# An antibody Fv against a helical surface of serine--tRNA ligase

The starting design was an antibody Fv that sat across two helices of serine--tRNA ligase and the short loop between them. All structures and outcomes described here were computed with a structural model, and none was verified by measurement.

Target sequence: MGVVPDDVIKEKDEEIAKLIKEIGGLVAELRKVSEESQRLELINKITEKERDLRAVRQAKGRLCAVLPKVQKLW

Starting design: VH: QVQLVQSGAEVKKPGASVKVSCKAFGYTFTMNFAHWVRQAPGQGLEWVGWINLNSGKTNYAQKFQGRVTMTRDTSISTAYMELSRLRSDDTAVYYCARDSDDIEGEGIWGQGTMVTVSS VL: DIQMTQSPSSVSASVGDRVTIACRASESIHILLNWYQQRPGKAPQLLIYAGFLLHSGVPSRFSGSGSGTDFTLTINSLQPEDFATYYCQQFANTPWTFGGGTKLEIK

The predicted pose of the binder on its target:
């Protein structure tokens, strides 16, 4: 069984889920920290992960745009 | 399942002080922050400050500096907010809110305490 | 202080409508923004945290988007229980600040 478009979409969905979980964990950490330098370090990590998430979502969107008949939404 | 229960409504005269309590039920009082937020009748939400429940360290919004004191008693899982030199524009519902040990932010709010300041 | 400007201040809509509420920060708050729903006489309840993360138990018709200074809360297929006031709140820097609120009313 070779690579199928649905398998590639599933891989992107798994990557998206992982990034969302990582961002949530970093936000939970940020809420526990009051020291400014520690907060800035966490904010930078969150920003980097959010950038990564946007990139994966864009890559998924490009794949969905070229898949015939899949077509559908979401 | 965590619940925050606040002390009852208060009516005060200008110049007095009020102390509102917020007791946690349903689990061990965590080492996170407790936030205090107020809402004047018909108005929006205003952050008053936070207290680190483990260290006792506080951070107050500048408009409340010198008039607000936040404390906690970890032995009874209770946070307190005291506001002094009350004036009529301090009339509001005062909420405590806290982050839980989950990863989601301030998902736990007390029921609110109405503080009315009238001459 | 970081000022949060929320628009519109009120909106009338019907069940089934799609509603969009905007929130703008006076400086970058990255994604560090929460959305709350408040029904009359009740404490606020968290809907969305960190710009887009759905709080546990919140229906999927709610979504959040944005980063930096411009944020949006969207309610798809409005339900009767969604008529409430909505607040954004930043947690990037103290003092934590809220938007002025958006009251969602039934048309």
């Amino acid at each position: 069984m070779g690579v199928v478009p649905d398998d590639v979409i599933k891989e992107k969905d798994e990557e998206i889920a992982k990034l969302i979980k990582e961002i949530g964990g970093l936000v939970a950490e940020l809420r526990k920290v009051s020291e400014e330098s520690q907060r800035l370090e966490l904010i930078n990590k969150i920003t980097e992960k959010e950038r990564d998430l946007r990139a994966v979502r864009q890559a998924k969107g490009r794949l969905c745009a070229v898949l015939p008949k899949v077509q559908k939404l979401w | 399942q965590v619940q925050l229960v606040q002390s009852g409504a208060e009516v005060k005269k200008p110049g007095a002080s009020v102390k509102v309590s917020c007791k946690a039920f349903g689990y061990t009082f965590t080492m996170n922050f407790a936030h205090w937020v107020r809402q004047a009748p018909g108005q929006g939400l205003e952050w008053v400050g936070w207290i680190n429940l483990n260290s006792g360290k506080t951070n107050y919004a500048q408009k409340f500096q010198g008039r607000v004191t936040m404390t906690r008693d970890t032995s009874i899982s209770t946070a307190y907010m005291e506001l002094s030199r009350l004036r009529s524009d301090d009339t509001a519902v005062y909420y405590c809110a806290r982050d839980s040990d989950d990863i989601e932010g301030e998902g736990i709010w007390g029921q609110g305490t109405m503080v009315t300041v009238s001459s | 202080d970081i000022q949060m400007t929320q628009s519109p201040s009120s909106v009338s809509a019907s069940v089934g409508d799609r509603v969009t509420i905007a929130c703008r920060a006076s400086e970058s708050i990255h994604i560090l923004l929460n959305w709350y729903q408040q029904r009359p006489g009740k404490a606020p309840q968290l809907l969305i945290y960190a710009g887009f993360l759905l709080h546990s138990g919140v229906p999927s018709r709610f979504s959040g988007s944005g980063s930096g200074t411009d944020f949006t809360l969207t309610i798809n297929s409005l339900q009767p229980e969604d008529f409430a006031t909505y607040y954004c709140q930043q947690f990037a820097n103290t003092p934590w600040t809220f938007g002025g609120g958006t009251k969602l009313e039934i048309k």

Binder residues carry H: or L: for the heavy or light chain, and target residues have no prefix. Numbering is sequential along each chain and follows no antibody scheme.

The light chain covered a largely hydrophobic face of the helices. CDR-L1 lay against L30, I43, I46 and E50, CDR-L2 against I20, I23, V27 and L53, and L:F91 of CDR-L3 against V27, L30 and R31. The heavy chain held the loop end, with H:F33 and H:W50 meeting at S34, while H:E106 formed a salt bridge with R31. This design was the first baseline, the running best against which each variant was judged.

## The helical face

The first variant carried L:L32Y, in CDR-L1, where the leucine had rested against L30 and I43. It was predicted to bind far more weakly. The model could not place it with confidence, but a rigid phenol ring was probably a poor fit for a space between aliphatic side chains.

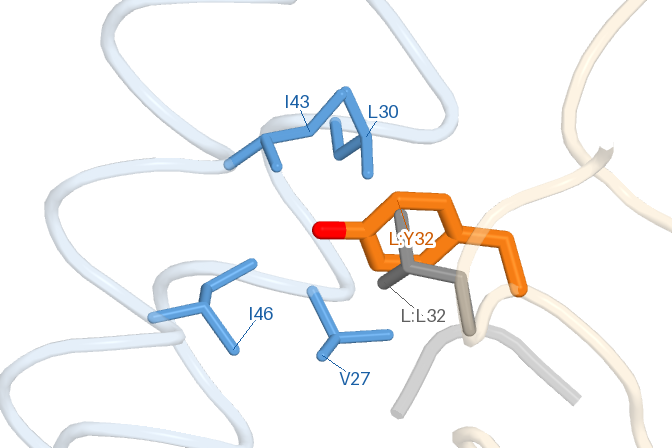
L:L32Y with the old side chain in gray, the new one in orange, and target residues V27, L30, I43 and I46 in blue. Dashes in these pictures mark polar contacts in a single prediction; the description keeps to bonds found in a majority of the models.

In CDR-H3, H:I103W replaced an isoleucine that lay over G24 and A28. Predicted binding was about the same, and the baseline stayed. Tryptophan covered the same residues, which suggested that this shallow stretch of helix had little more to offer a larger hydrophobic group.

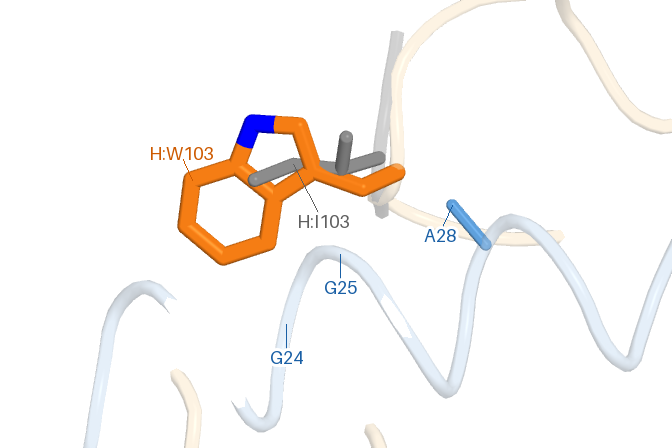
H:I103W beside target residues G24, G25 and A28.

L:A50L enlarged a CDR-L2 alanine that sat against V27. The variant underperformed in silico and gave no reliable binding geometry. With a methyl group already reaching the valine, there may have been no room for a branched extension.

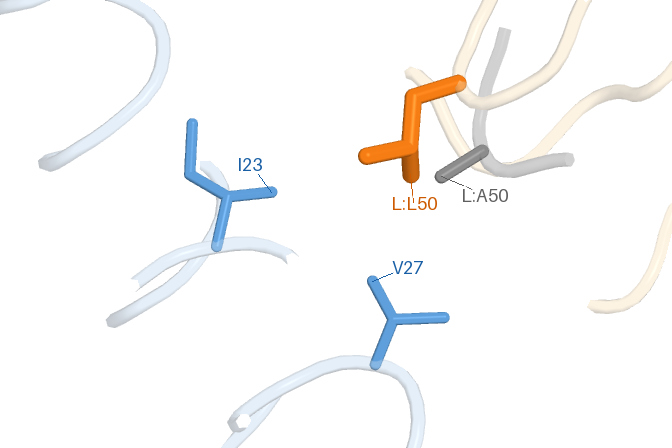
L:A50L with target residues I23 and V27.

Further along that loop, L:F52W exchanged the phenyl ring touching I23 and L53 for an indole. This was predicted to weaken binding. The placement was too uncertain to show new contacts, though the broader ring may have fitted this hydrophobic patch less well.

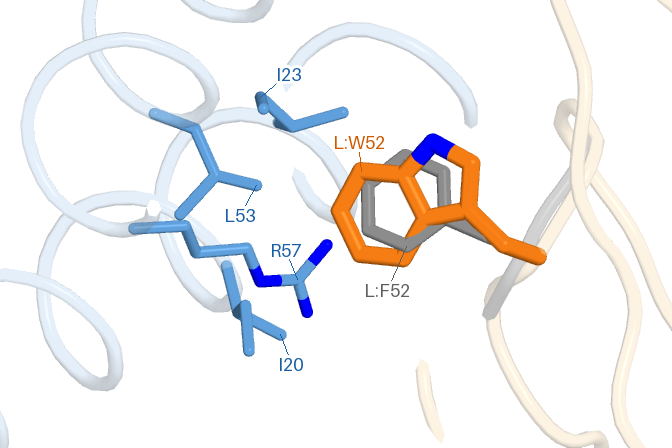
L:F52W among target residues I20, I23, L53 and R57.

## The heavy chain, from G24 to the connecting loop

H:N32F put an aromatic ring in CDR-H1, where the asparagine had only grazed K32. The variant performed about as well as the baseline in silico and was not retained. Phenylalanine did settle against the lysine, but the closer contact brought no evident benefit.

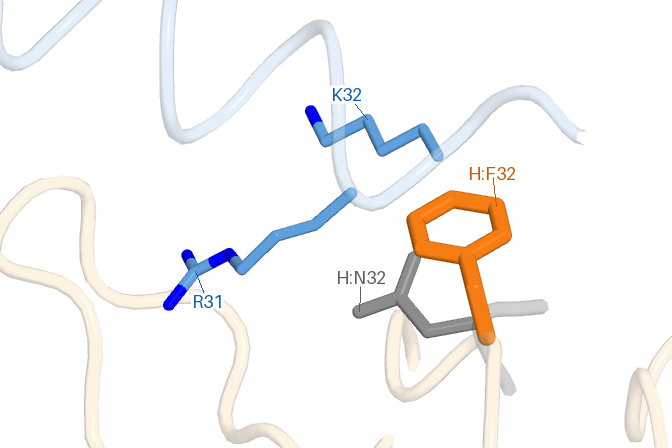
H:N32F next to target residues R31 and K32.

H:I103N made the residue over G24 and A28 polar. It was predicted to bind more tightly and became the baseline. The asparagine held no consistent contact with the target, so direct interactions did not explain the gain. Perhaps a smaller, less hydrophobic residue suited the conformation or solvent exposure of CDR-H3.

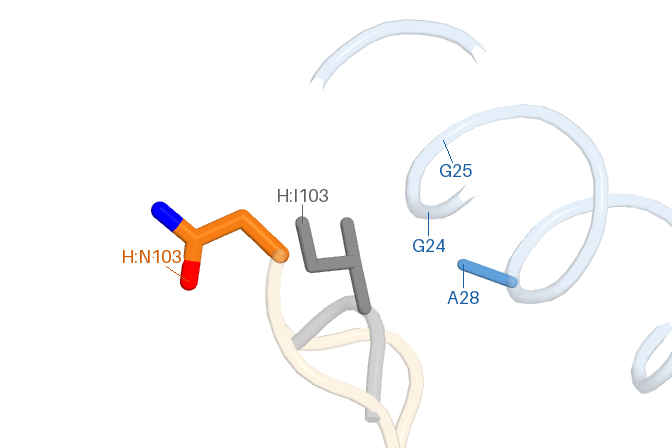
H:I103N with target residues G24, G25 and A28.

Next, H:F33D substituted aspartate for a CDR-H1 ring that, in this baseline, lay against R31, K32 and S34. The variant underperformed by a wide margin in silico, and its position on the target was uncertain. A carboxylate might seem a natural partner for the nearby arginine and lysine, but the site probably depended on a broad surface against their aliphatic stems and the loop.

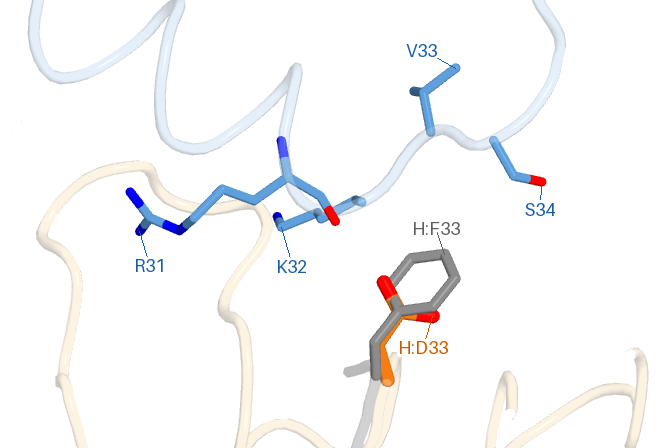
H:F33D laid onto the earlier design's pose, with target residues R31, K32, V33 and S34.

In CDR-H2, H:N52K replaced an asparagine that had no lasting contact with the target. It outperformed the baseline in silico and was carried forward alongside H:I103N. The lysine donated a hydrogen bond to the backbone of K32. Its length probably let it reach a carbonyl at the end of the helix, where such groups often lack their usual helical partners.

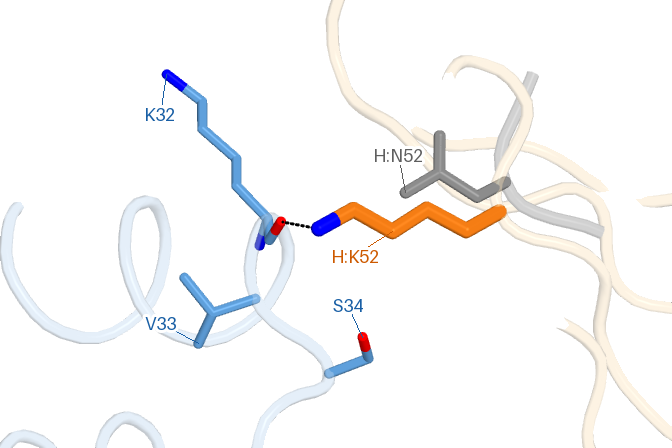
H:N52K near target residues K32, V33 and S34.

With that lysine in place, H:N103I restored the original isoleucine at a position where asparagine now rested on A28. The reversion was predicted to bind more weakly, so asparagine stayed. Isoleucine contacted G24 instead, and the result agreed with the earlier comparison in suggesting that hydrophobic bulk was unhelpful here.

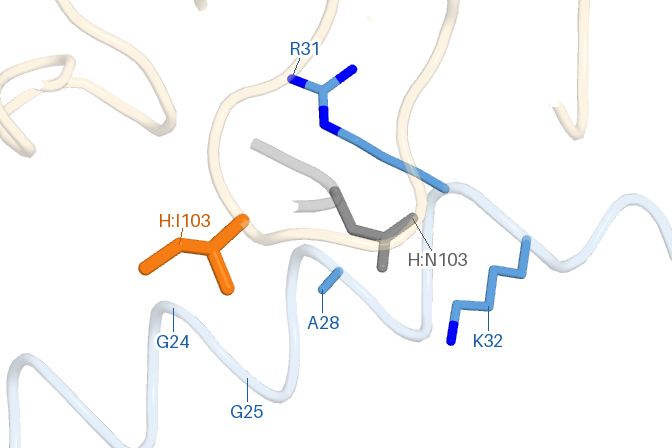
H:N103I with target residues G24, G25, A28, R31 and K32.

## CDR-L1 and CDR-L3, from R39 to E50

L:I31V shortened by one carbon the CDR-L1 side chain that touched I46 and E50. Predicted binding became far weaker. Valine still met E50 but no longer reached I46, which suggested that this small piece of hydrophobic packing mattered a great deal, however conservative the mutation looked.

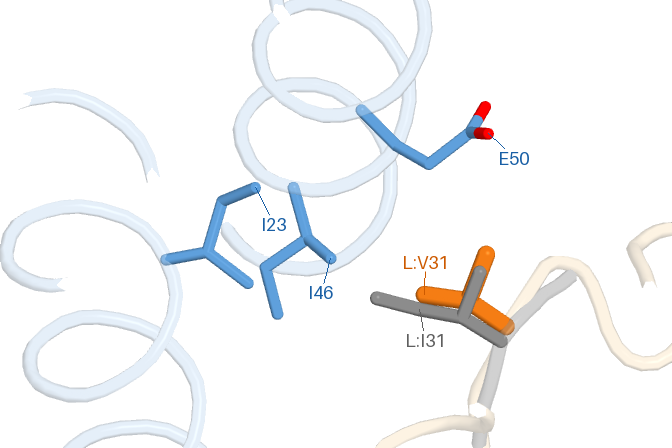
L:I31V with target residues I23, I46 and E50.

In CDR-L3, L:W96M replaced a tryptophan that made no persistent contact with the target. The computed outcome was essentially unchanged, and tryptophan was kept. Methionine did not engage the target either. A salt bridge appeared elsewhere, between H:K57 and E35, without any net advantage.

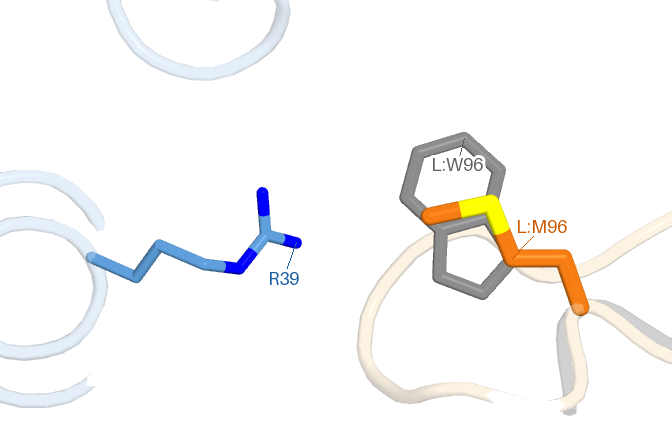
L:W96M and target residue R39.

L:A92Y placed a tyrosine in the same loop, where alanine had hydrogen-bonded to R39 through its backbone. This variant was predicted to bind more tightly, and the mutation joined H:N52K/H:I103N in the baseline. The backbone bond survived, and the ring now lay against I43. The gain plausibly came from covering more hydrophobic surface while leaving the existing polar interaction intact.

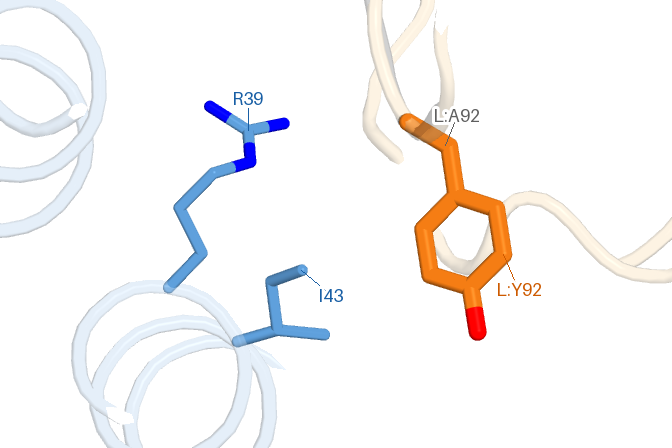
L:A92Y beside target residues R39 and I43.

On this baseline, L:L32F exchanged the leucine against L30 and I43 for a ring without tyrosine's hydroxyl. It underperformed severely in silico. Phenylalanine kept those neighbours and also reached I46, but L:H30 lost its packing against I43 and its hydrogen bond to T47. The ring seemed to have been accommodated at the expense of the adjacent part of CDR-L1.

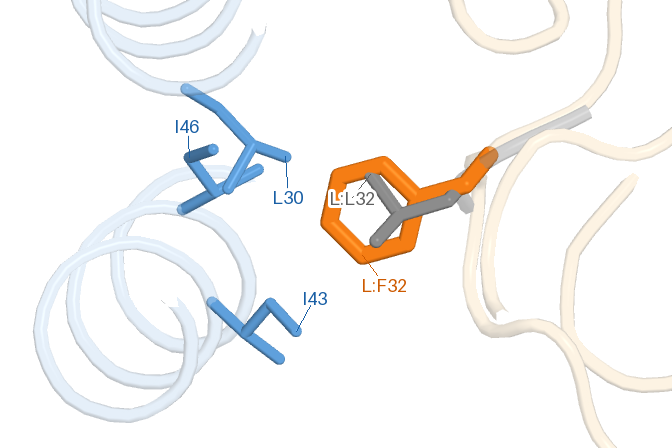
L:L32F among target residues L30, I43 and I46.

## The helix from I20 to R31

H:N103G removed the CDR-H3 side chain that rested on A28. Predicted binding hardly moved, and asparagine remained in the baseline. Glycine only brushed V27, A28 and R31. Elsewhere, the salt bridge from H:E106 to R31 disappeared, and L:S67 gained a hydrogen bond to R54. Those changes may have offset each other, but the result also suggested that asparagine's advantage lay mainly in not being large and hydrophobic.

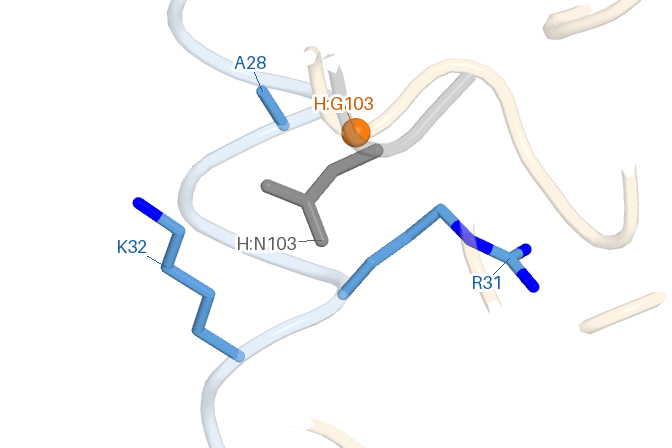
H:N103G with target residues A28, R31 and K32.

L:L53M altered a CDR-L2 leucine that by then made only glancing contact with I20, I23 and G24. The variant was about level with the baseline in silico and was set aside. Methionine made fuller contact with I20, but the benefit at this edge of the interface may have been too small to repay ordering a flexible side chain.

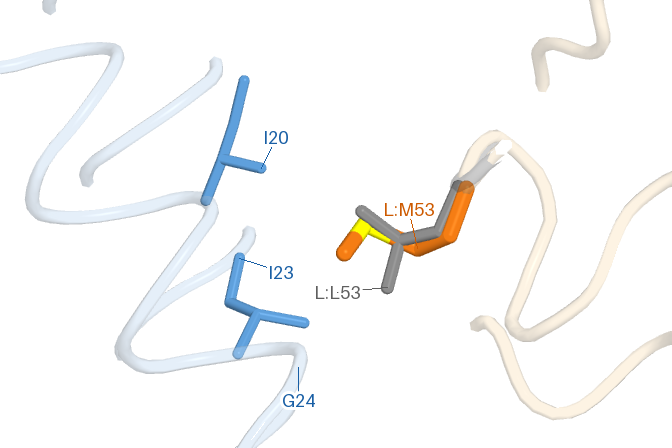
L:L53M near target residues I20, I23 and G24.

## CDR-L1 around L30, R31 and I43

L:L32Y was then made in the H:N52K/H:I103N/L:A92Y background, where the leucine still touched L30 and I43. As before, binding was predicted to be far weaker, and no dependable placement emerged. The mutations elsewhere had apparently done nothing to make room for a ring here.

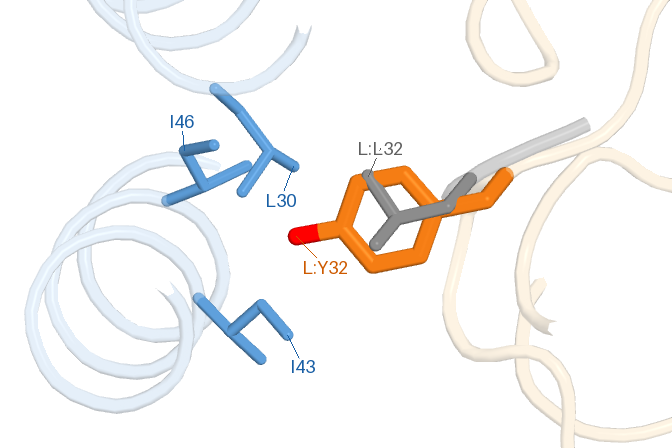
L:L32Y with target residues L30, I43 and I46.

L:N34I replaced an asparagine that had hydrogen-bonded to R31 in the starting design but now only skimmed it. There was no appreciable change in predicted binding, and the baseline stood. Isoleucine's contact with R31 was similarly faint, while L:L53 picked up packing against I23. The amide probably contributed little in this background.

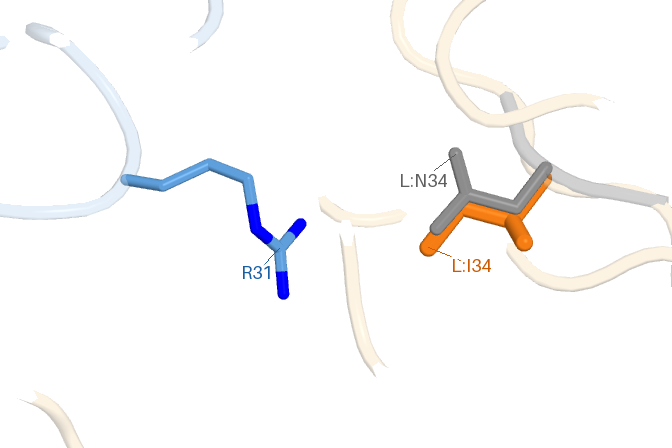
L:N34I beside target residue R31.

L:L32V put a shorter aliphatic residue in place of the leucine spanning L30 and I43. It fell far below the baseline in silico. Valine held on to I43 but lost L30, and L:A50 lost its contact with V27. Taken with the aromatic variants, this pointed to a site that required leucine's particular reach and shape as well as its hydrophobicity.

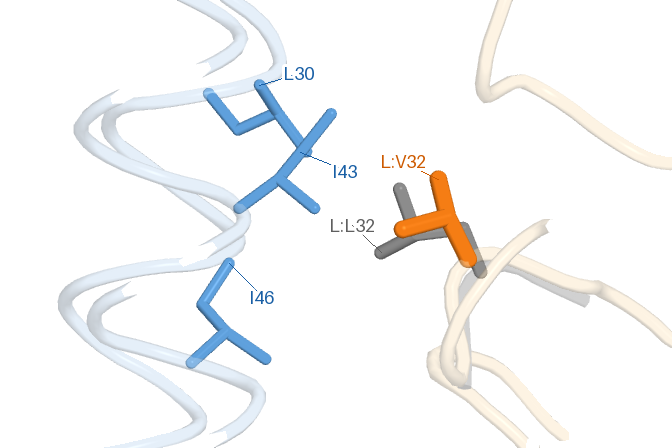
L:L32V among target residues L30, I43 and I46.

## The whole interface

The best design carried H:N52K/H:I103N/L:A92Y. It was predicted to bind far more tightly than the starting design, although confidence in its modelled interface was only moderate.

Final design: VH: QVQLVQSGAEVKKPGASVKVSCKAFGYTFTMNFAHWVRQAPGQGLEWVGWIKLNSGKTNYAQKFQGRVTMTRDTSISTAYMELSRLRSDDTAVYYCARDSDDNEGEGIWGQGTMVTVSS VL: DIQMTQSPSSVSASVGDRVTIACRASESIHILLNWYQQRPGKAPQLLIYAGFLLHSGVPSRFSGSGSGTDFTLTINSLQPEDFATYYCQQFYNTPWTFGGGTKLEIK

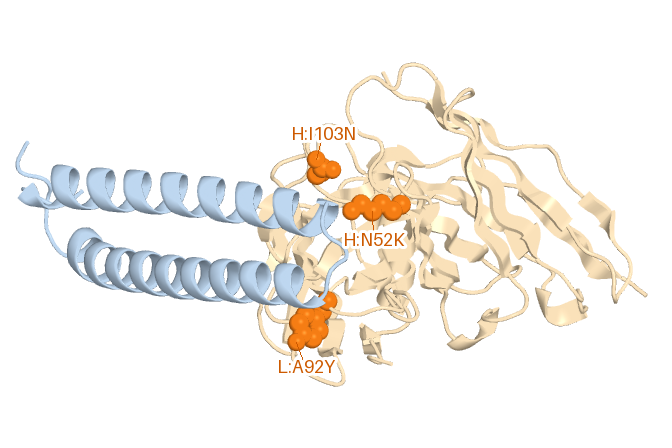
The final complex, with the target in pale blue, the binder in pale orange and the side chains that differ from the start as orange spheres.

Across the helices, the predictions favored closely fitted hydrophobic side chains: leucine at L:32 to span L30 and I43, and isoleucine at L:31 to reach I46. They also favored a small alanine at L:50 over V27 and phenylalanine at L:52 against I23 and L53. There was room for a ring at L:92, where tyrosine covered I43 while its backbone, like that of L:F91, bonded to R39.

On the heavy chain, they favored an aromatic ring at H:33 against the target's loop, a lysine at H:52 able to reach the backbone of K32, and a small or polar residue at H:103. H:D99 and H:E106 formed salt bridges with R31 in the final model, but neither was mutated, so their individual worth remained uncertain.

The changes to avoid, by these predictions, were enlarging or shortening L:L32, trimming L:I31, adding bulk at L:A50 or L:F52, trading H:F33 for a small acid, and placing a large hydrophobic residue at H:103. Added contact alone was often not enough, and the predictions tended to favor it only where the existing packing was preserved.